# An antibody Fv against an acidic helix and loop surface

The chemical problem was a crowded, mostly negative surface. The target, 5-carboxymethyl-2-hydroxymuconate delta-isomerase, presents helices and loops on which aspartates and glutamates sit close to a few arginines, a histidine and small nonpolar patches. A binder had to satisfy those charges while still finding something to pack against.

Target sequence: MPHLVMEYSNSAEDRLNMQGLLEDLHQVAIASGLFSAKDVKSRAVRVHSWLVGKQGNSVDFIHITLELLEGRSPEQKRELSRALMDVLAEQASHIDSLTINVRDMEHESFQKIG

The acids at this site include D24, D86 and E90 in helices and D14 in a loop. Between them lie the basic R82 and R15, the small A83 and the polar N17 and H94.

The binder was an antibody Fv, made of a VH and a VL domain. Its residues are numbered straight along each chain.

Starting Fv: VH: QVQLQQSGAELVKPGASVKLSCKASGYEHNFHFIYWVKQRPGQGLEWIGEIYTFLGATNFNEKFKSKATLTVDKSSSTAYMQLSSLTSEDSAVYYCTRKKNKSYWGQGTLVTVSA VL: DIQMTQSPASLSVSVGETVTITCRASENTKKDLAWYQQKQGKSPQLLVYAIKHLSDGVPSRFSGSGSGTQYSLKINSLQSEDFGSYYCQHRKRFSMTFGGGTKLEIK

Every structure and every change in binding described here was computed, not measured. The starting Fv had no reliably modelled position on the target. Each variant was compared with the current lead, the best design up to that point.

## 1. VH F54→I

This mutation, in CDR-H2, exchanged an aromatic side chain for a smaller, branched aliphatic one. F54→I seems to diminish predicted affinity, and the lead was unchanged. Neither version was placed reliably on the target, so no contact explains the drop. Both residues are hydrophobic; what differs is shape and the loss of the aromatic ring.

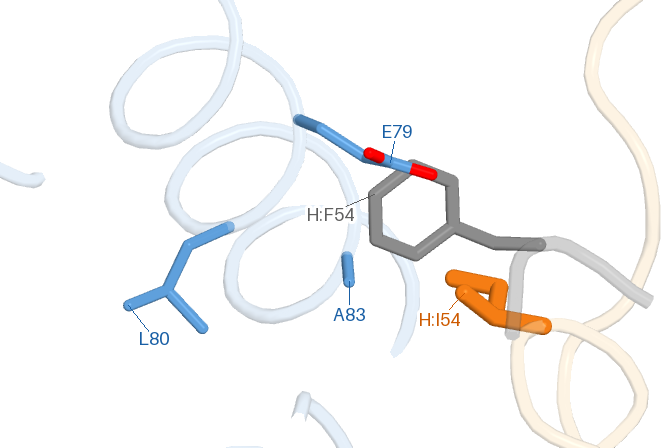
Close-up of VH F54→I, with the old side chain in gray, the new one in orange and target residues E79, L80 and A83 in blue. These views use one predicted model apiece and draw its polar contacts as dashes; the discussion ignores those that don't recur across predictions.

## 2. VH R98→E

In CDR-H3, this mutation turned a positive side chain into a negative one.

log: mut=VH R98→E vs ref=current lead -> predicted worse.

The lead stayed as it was. With no dependable pose before or after, the contacts are silent. One possible reason is charge: a glutamate would tend to be repelled by a surface this rich in acids.

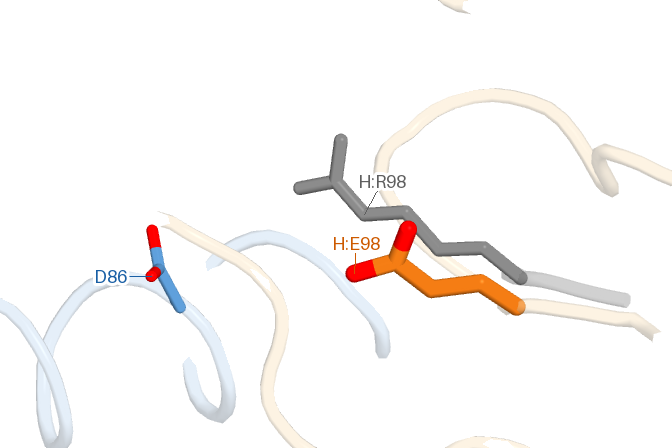
Close-up of VH R98→E, with target residue D86 drawn.

## 3. VH F31→K

Here a CDR-H1 aromatic became a long, positively charged lysine. The consequence of F31→K for complex formation with the target was a predicted loss, and the variant was set aside. Positive charge might have been expected to suit an acidic surface, but neither side chain had a trustworthy modelled position, so the result remains unexplained.

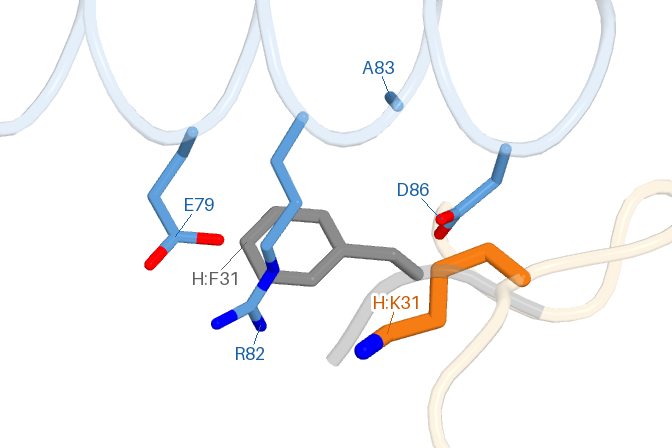
Close-up of VH F31→K, with target residues E79, R82, A83 and D86 drawn.

## 4. VH F31→Y with VL F94→W

Two aromatic-for-aromatic mutations were made together: F31→Y in CDR-H1, which adds a hydroxyl, and F94→W in CDR-L3, which adds bulk. Benchmarked against the current lead, the double variant ranked lower for predicted binding and was not kept. Neither site had a settled pose in either design. The contacts offer no reason, and the two effects cannot be separated.

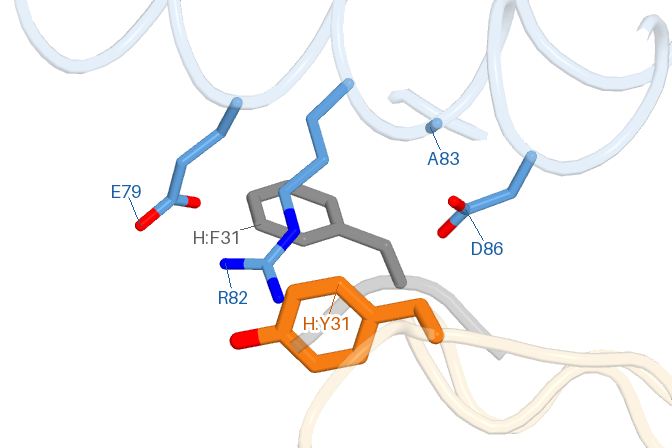
Close-up of VH F31→Y, with target residues E79, R82, A83 and D86 drawn.

## 5. VH Y52→K

This CDR-H2 mutation replaced a tyrosine with a lysine. From what the model says, Y52→K likely enhances binding, and the variant became the current lead. Y52 had no reliable placement, whereas K52 was modelled in light contact with the target's D86 and E90. Attraction between a positive side chain and two acids is a plausible reason, though the contact was slight.

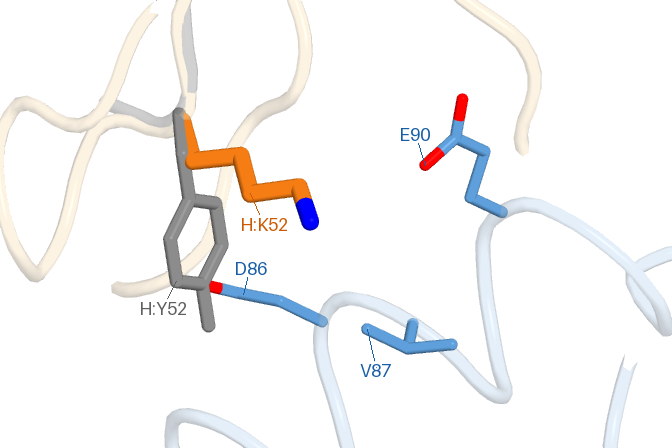
Close-up of VH Y52→K, the old binder laid onto the new pose, with target residues D86, V87 and E90 drawn.

## 6. VH N101→H with VL Y49→H

Both mutations introduced histidine, one in CDR-H3 and one at a VL framework position beside CDR-L2. Together, N101→H and Y49→H seem to diminish predicted affinity by a large margin, and the lead was retained. In the lead, VH N101 lightly touched the target's S93 and H94, while VL Y49 hydrogen-bonded to R15 and packed against H94. Neither histidine was placed with confidence. The loss of tyrosine's contacts may have mattered, but the pair does not show which mutation did the harm.

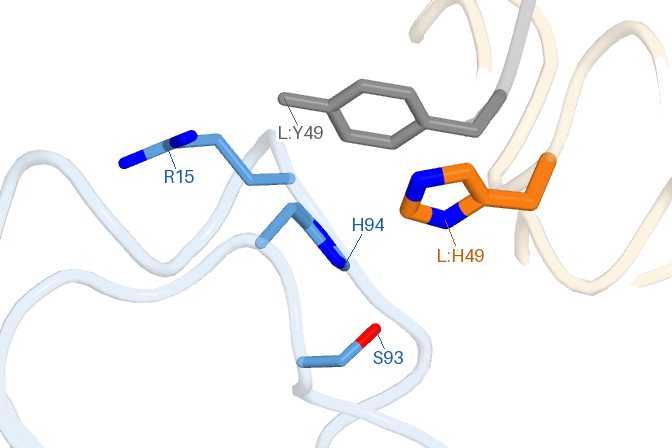
Close-up of VL Y49→H, with target residues R15, S93 and H94 drawn.

## 7. VH K52→W with VL S55→A

The CDR-H2 lysine became a tryptophan, and a CDR-L2 serine became an alanine.

log: mut=VH K52→W + VL S55→A vs ref=current lead -> predicted better.

This variant became the lead. K52 had only brushed D86 and E90; W52 packed against A83, D86 and V87 and hydrogen-bonded to D86. VL position 55 had no lasting contact in either version. Elsewhere, VL K30 (through its backbone) and D32 gained hydrogen bonds to the target's N17, and VH E50 no longer sat near the like-charged E90. Tryptophan's broad, partly polar ring system suits a patch that is both nonpolar and acidic, a likely but unisolated reason for the gain.

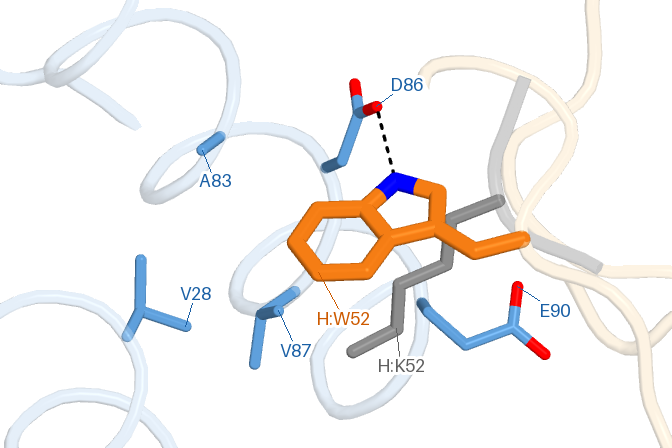
Close-up of VH K52→W, with target residues V28, A83, D86, V87 and E90 drawn.

## 8. VH H32→N

A CDR-H1 histidine was exchanged for a smaller, uncharged amide. The consequence of H32→N for complex formation with the target was a predicted gain, and the variant was carried forward. H32 had hydrogen-bonded to D86 and packed against it. N32 kept the packing, but its side chain now hydrogen-bonded to D86's backbone. Asparagine's compact polar group can make such a bond without carrying charge, though this exchange of one bond for another does not fully account for the improvement.

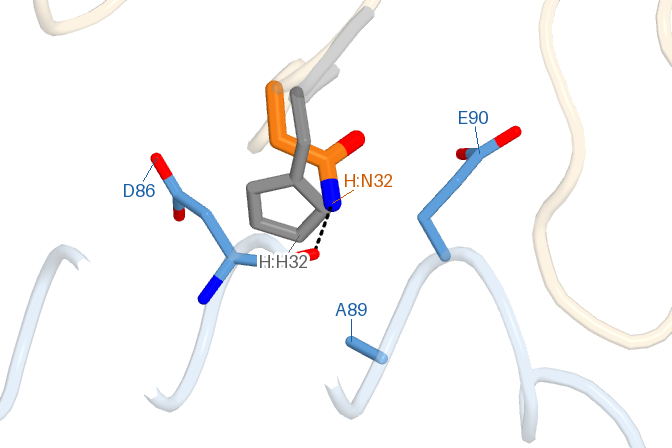
Close-up of VH H32→N, with target residues D86, A89 and E90 drawn.

## 9. VH F54→E with VH K99→G

In CDR-H2, a phenylalanine became a glutamate; in CDR-H3, a lysine lost its whole side chain. Benchmarked against the current lead, the double variant ranked higher for predicted binding and took over as lead. F54 had packed against E79, R82 and A83, while E54 formed a salt bridge with R82. K99 had packed on S93; G99 instead offered a backbone hydrogen bond to E90. Nearby, VH K100 gained a backbone-to-backbone hydrogen bond with E90. In VL, K31 gained a salt bridge with D14 but lost its packing on L16, and D32 now packed on N17. Opposite charges at E54 and R82 are a sensible partial reason, but the two mutations were never tested apart.

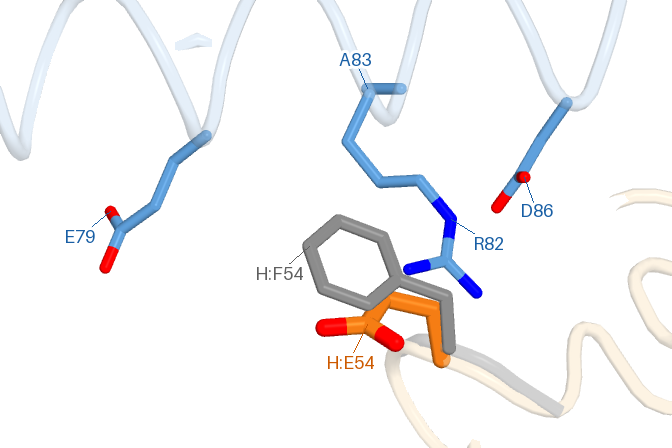
Close-up of VH F54→E, with target residues E79, R82, A83 and D86 drawn.

## 10. VH W52→F with VL K30→R

One mutation trimmed the CDR-H2 tryptophan to phenylalanine; the other exchanged one basic residue for another in CDR-L1. From what the model says, the pair likely diminishes binding strongly, so it was not adopted. F52 still packed on A83 and D86 but lost V87 and the hydrogen bond to D86, which a phenylalanine side chain has no polar group to replace. R30 kept the backbone bond to N17, packed on Q19 and added a salt bridge with E23. Other contacts disappeared: VH F33 with D86, VL K31 with D14 and VL Y49 with R15. The loss at position 52 is a reasonable suspect, not a proven cause.

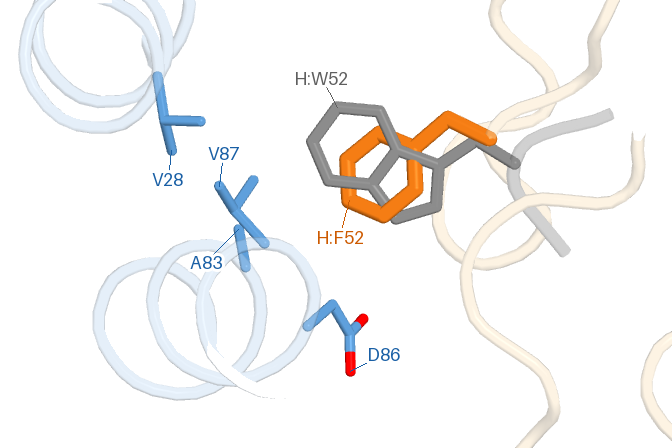
Close-up of VH W52→F, with target residues V28, A83, D86 and V87 drawn.

## 11. VH N101→K with VL K52→R

A CDR-H3 asparagine became a lysine, and a CDR-L2 lysine became an arginine. Together, N101→K and K52→R seem to diminish predicted affinity by a large margin, and the lead stood. N101 had hydrogen-bonded to the backbone of Q91 and packed on H94; K101 kept only the packing. VL R52 preserved the salt bridge with D14, as expected from its like charge. VH K102 gained packing on S93 and VL H53 a hydrogen bond to D14, but contacts from VH K100 to E90, VL K31 to D14 and VL Y49 to R15 were lost. The missing bond at 101 may have contributed, though the pair leaves this open.

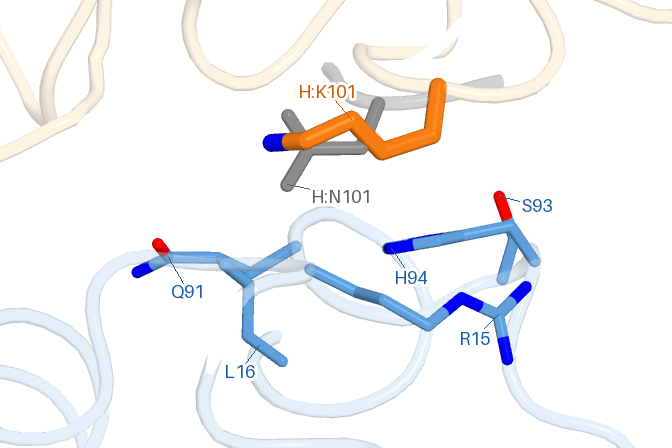
Close-up of VH N101→K, with target residues R15, L16, Q91, S93 and H94 drawn.

## 12. VH N32→I with VH G99→Y

The small polar residue in CDR-H1 became a branched aliphatic one, and the CDR-H3 glycine became a bulky tyrosine.

log: mut=VH N32→I + VH G99→Y vs ref=current lead -> predicted far worse.

The lead was kept. N32 had bonded to D86's backbone and packed on D86, while G99's backbone had bonded to E90. Neither replacement was confidently positioned. Isoleucine's side chain cannot hydrogen-bond, which may be part of the reason, but tyrosine's share is unknown.

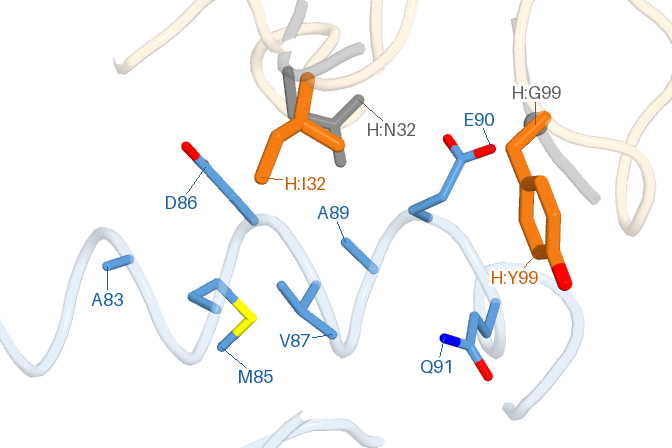
Close-up of VH N32→I and VH G99→Y, the variant laid onto the earlier design's pose, with target residues A83, M85, D86, V87, A89, E90 and Q91 drawn.

## 13. VL K30→Y

This CDR-L1 mutation replaced a charged chain with an aromatic one. The consequence of K30→Y for complex formation with the target was roughly no predicted difference, so the lead was unchanged. Position 30 reached N17 through its backbone both before and after, which probably explains why the side chain mattered little. The neighboring VL K31 did lose its salt bridge with D14.

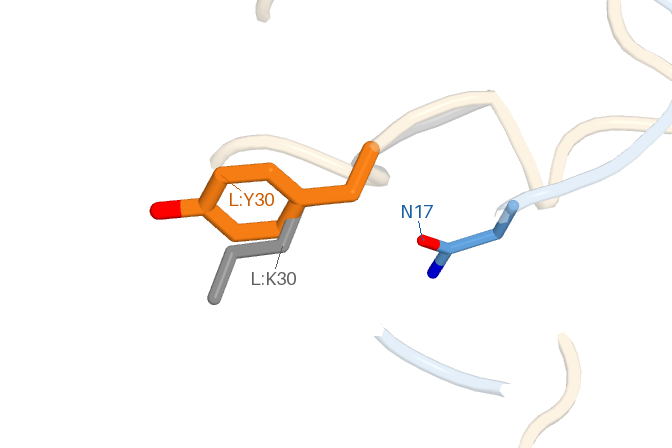
Close-up of VL K30→Y, with target residue N17 drawn.

## 14. VH R98→L

In CDR-H3, a positive side chain became a neutral, nonpolar one. Benchmarked against the current lead, the R98→L variant ranked about equally for predicted binding and was not carried forward. R98 had made only faint contact with A89, E90 and S93, and L98 made none that lasted, so there was little to lose. VH E54 gained packing on R82 and VH K100 on E90, while G99's backbone bond to E90 was lost.

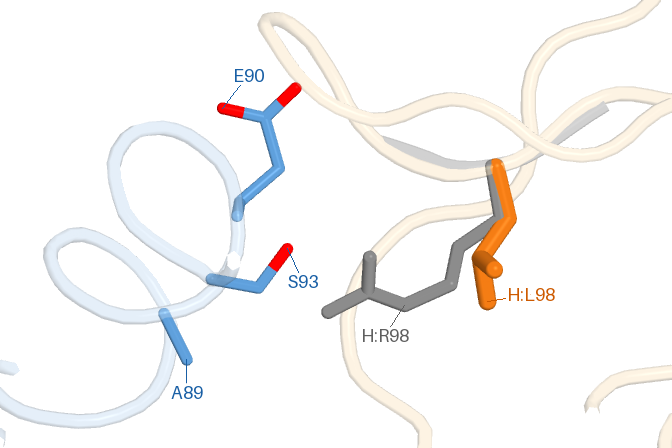
Close-up of VH R98→L, with target residues A89, E90 and S93 drawn.

## 15. VH K102→G with VL R91→G

Two basic side chains were removed, one in CDR-H3 and one in CDR-L3. From what the model says, the pair likely diminishes binding strongly, and the lead remained. K102 had packed on H94, and R91 had formed a salt bridge with E90; neither glycine kept a steady contact. VH K100 gained a backbone bond to E90 but lost its backbone-to-backbone one and its packing on Q91, and G99's bond to E90 also went. Glycine has no charged side chain to answer E90, a likely contributor that this pairing cannot isolate.

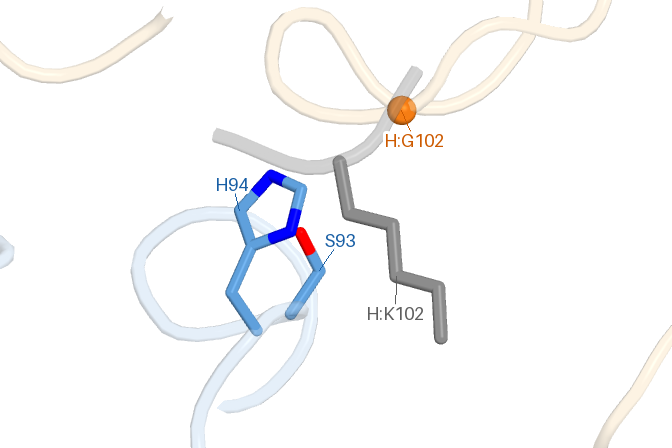
Close-up of VH K102→G, with target residues S93 and H94 drawn.

## 16. VL A50→V

This CDR-L2 mutation slightly enlarged a small nonpolar residue. A50→V seems to leave predicted affinity about intact, and the lead was not replaced. A50 had packed on R15; V50 did so too and also reached L16. VL K31 gave up salt bridges with E13 and D14 for a hydrogen bond to L16's backbone, and VL Y49 lost its packing on R15. These mixed gains and losses may have roughly offset one another.

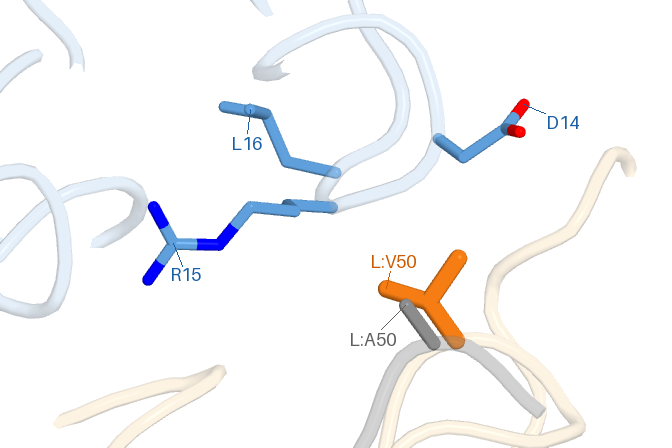
Close-up of VL A50→V, with target residues D14, R15 and L16 drawn.

## 17. VL Y49→F with VL R91→G

The framework tyrosine lost its hydroxyl, and the CDR-L3 arginine lost its side chain.

log: mut=VL Y49→F + VL R91→G vs ref=current lead -> predicted far worse.

The lead was kept. Y49 had packed on R15 and H94; F49 kept only H94. G91 could not replace arginine's salt bridge with E90. The whole binder also shifted: VH N32 lost its bond to D86's backbone, and VH F33 moved off D86 and V87 onto A83, while VH W52 newly packed on V28 and A31. Losing the positive charge opposite E90 is again a plausible factor, but not an isolated one.

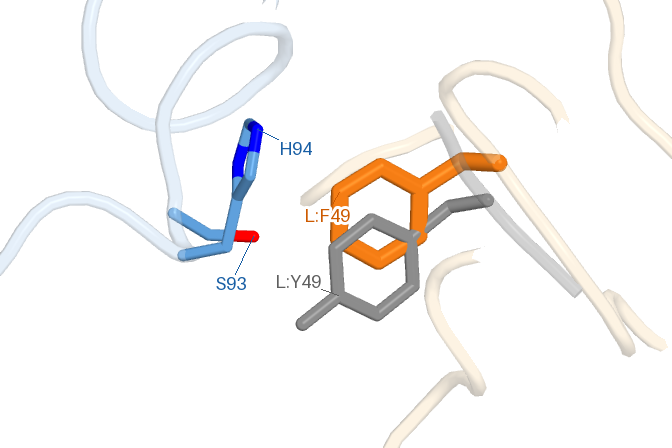
Close-up of VL Y49→F, the old binder laid onto the new pose, with target residues S93 and H94 drawn.

## 18. VL R93→G

This single CDR-L3 mutation removed another arginine side chain. The consequence of R93→G for complex formation with the target was a large predicted loss, and the lead was retained. R93 had packed on D24; G93 had no reliable placement. Glycine offers neither the reach nor the positive charge to engage an aspartate, which probably accounts for at least part of the drop.

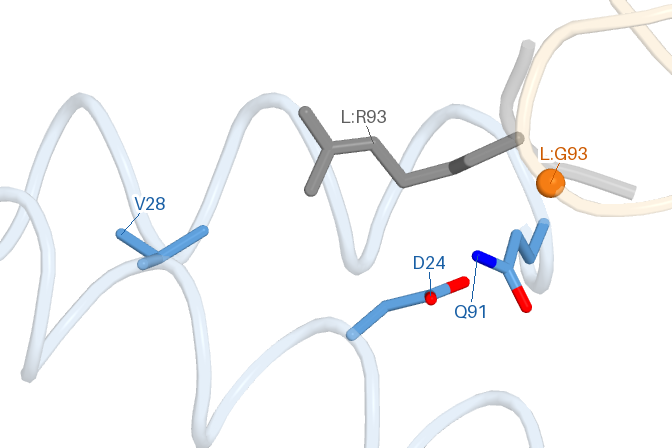
Close-up of VL R93→G, the variant laid onto the earlier design's pose, with target residues D24, V28 and Q91 drawn.

## The final lead

The best design was the variant from section 9. Relative to the starting Fv, it carried VH H32→N, Y52→W, F54→E and K99→G, with VL S55→A. It was predicted to bind far better than the start, and its modelled interface was confident.

Final Fv: VH: QVQLQQSGAELVKPGASVKLSCKASGYEHNFNFIYWVKQRPGQGLEWIGEIWTELGATNFNEKFKSKATLTVDKSSSTAYMQLSSLTSEDSAVYYCTRGKNKSYWGQGTLVTVSA VL: DIQMTQSPASLSVSVGETVTITCRASENTKKDLAWYQQKQGKSPQLLVYAIKHLADGVPSRFSGSGSGTQYSLKINSLQSEDFGSYYCQHRKRFSMTFGGGTKLEIK

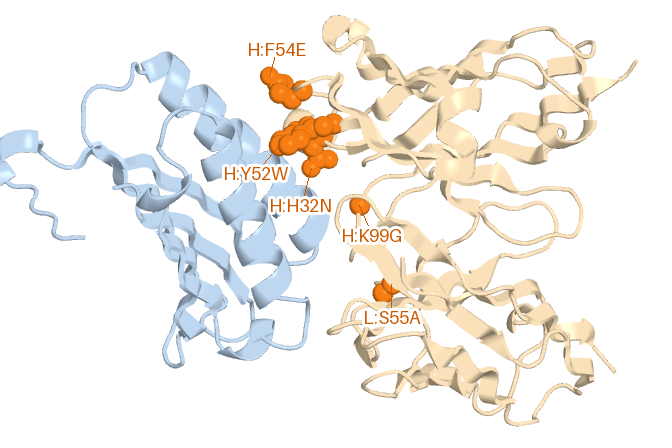
The whole final complex, with the target in pale blue, the binder in pale orange and the side chains that differ from the start as orange spheres.

## What this target wants from a binder

The predictions favor a binder that answers the target's acids with well-placed bases and its few basic residues with acid. In VL, R93 near D24 has the clearest support, because its removal alone was costly. R91, opposite E90, was lost in two poor variants, each time alongside another mutation. K31 and K52 face E13 and D14, and arginine at 52 kept the salt bridge.

In VH, the predictions favor a large aromatic with some polarity at 52: tryptophan packed and hydrogen-bonded where lysine only grazed the surface, and phenylalanine fared badly in a pair. Position 32 favors a small polar residue, with asparagine ahead of histidine. Glutamate at 54 suits R82, and glycine at 99 lets the backbone meet E90, though those two arrived together. N101 and K102 complete the contacts around Q91 and H94, and VL Y49 spans R15 and H94; their replacements were tested only in pairs.

Other positions looked forgiving. VL 30 works through its backbone, VL 50 accepted valine, and VH 98 accepted leucine, although glutamate there did poorly in the starting design. VH F31 is best left alone, for reasons the contacts do not reveal. Above all, the predictions advise against stripping the CDR-L3 arginines, placing acids near D86 or E90, or giving up side chains that hydrogen-bond for ones that cannot.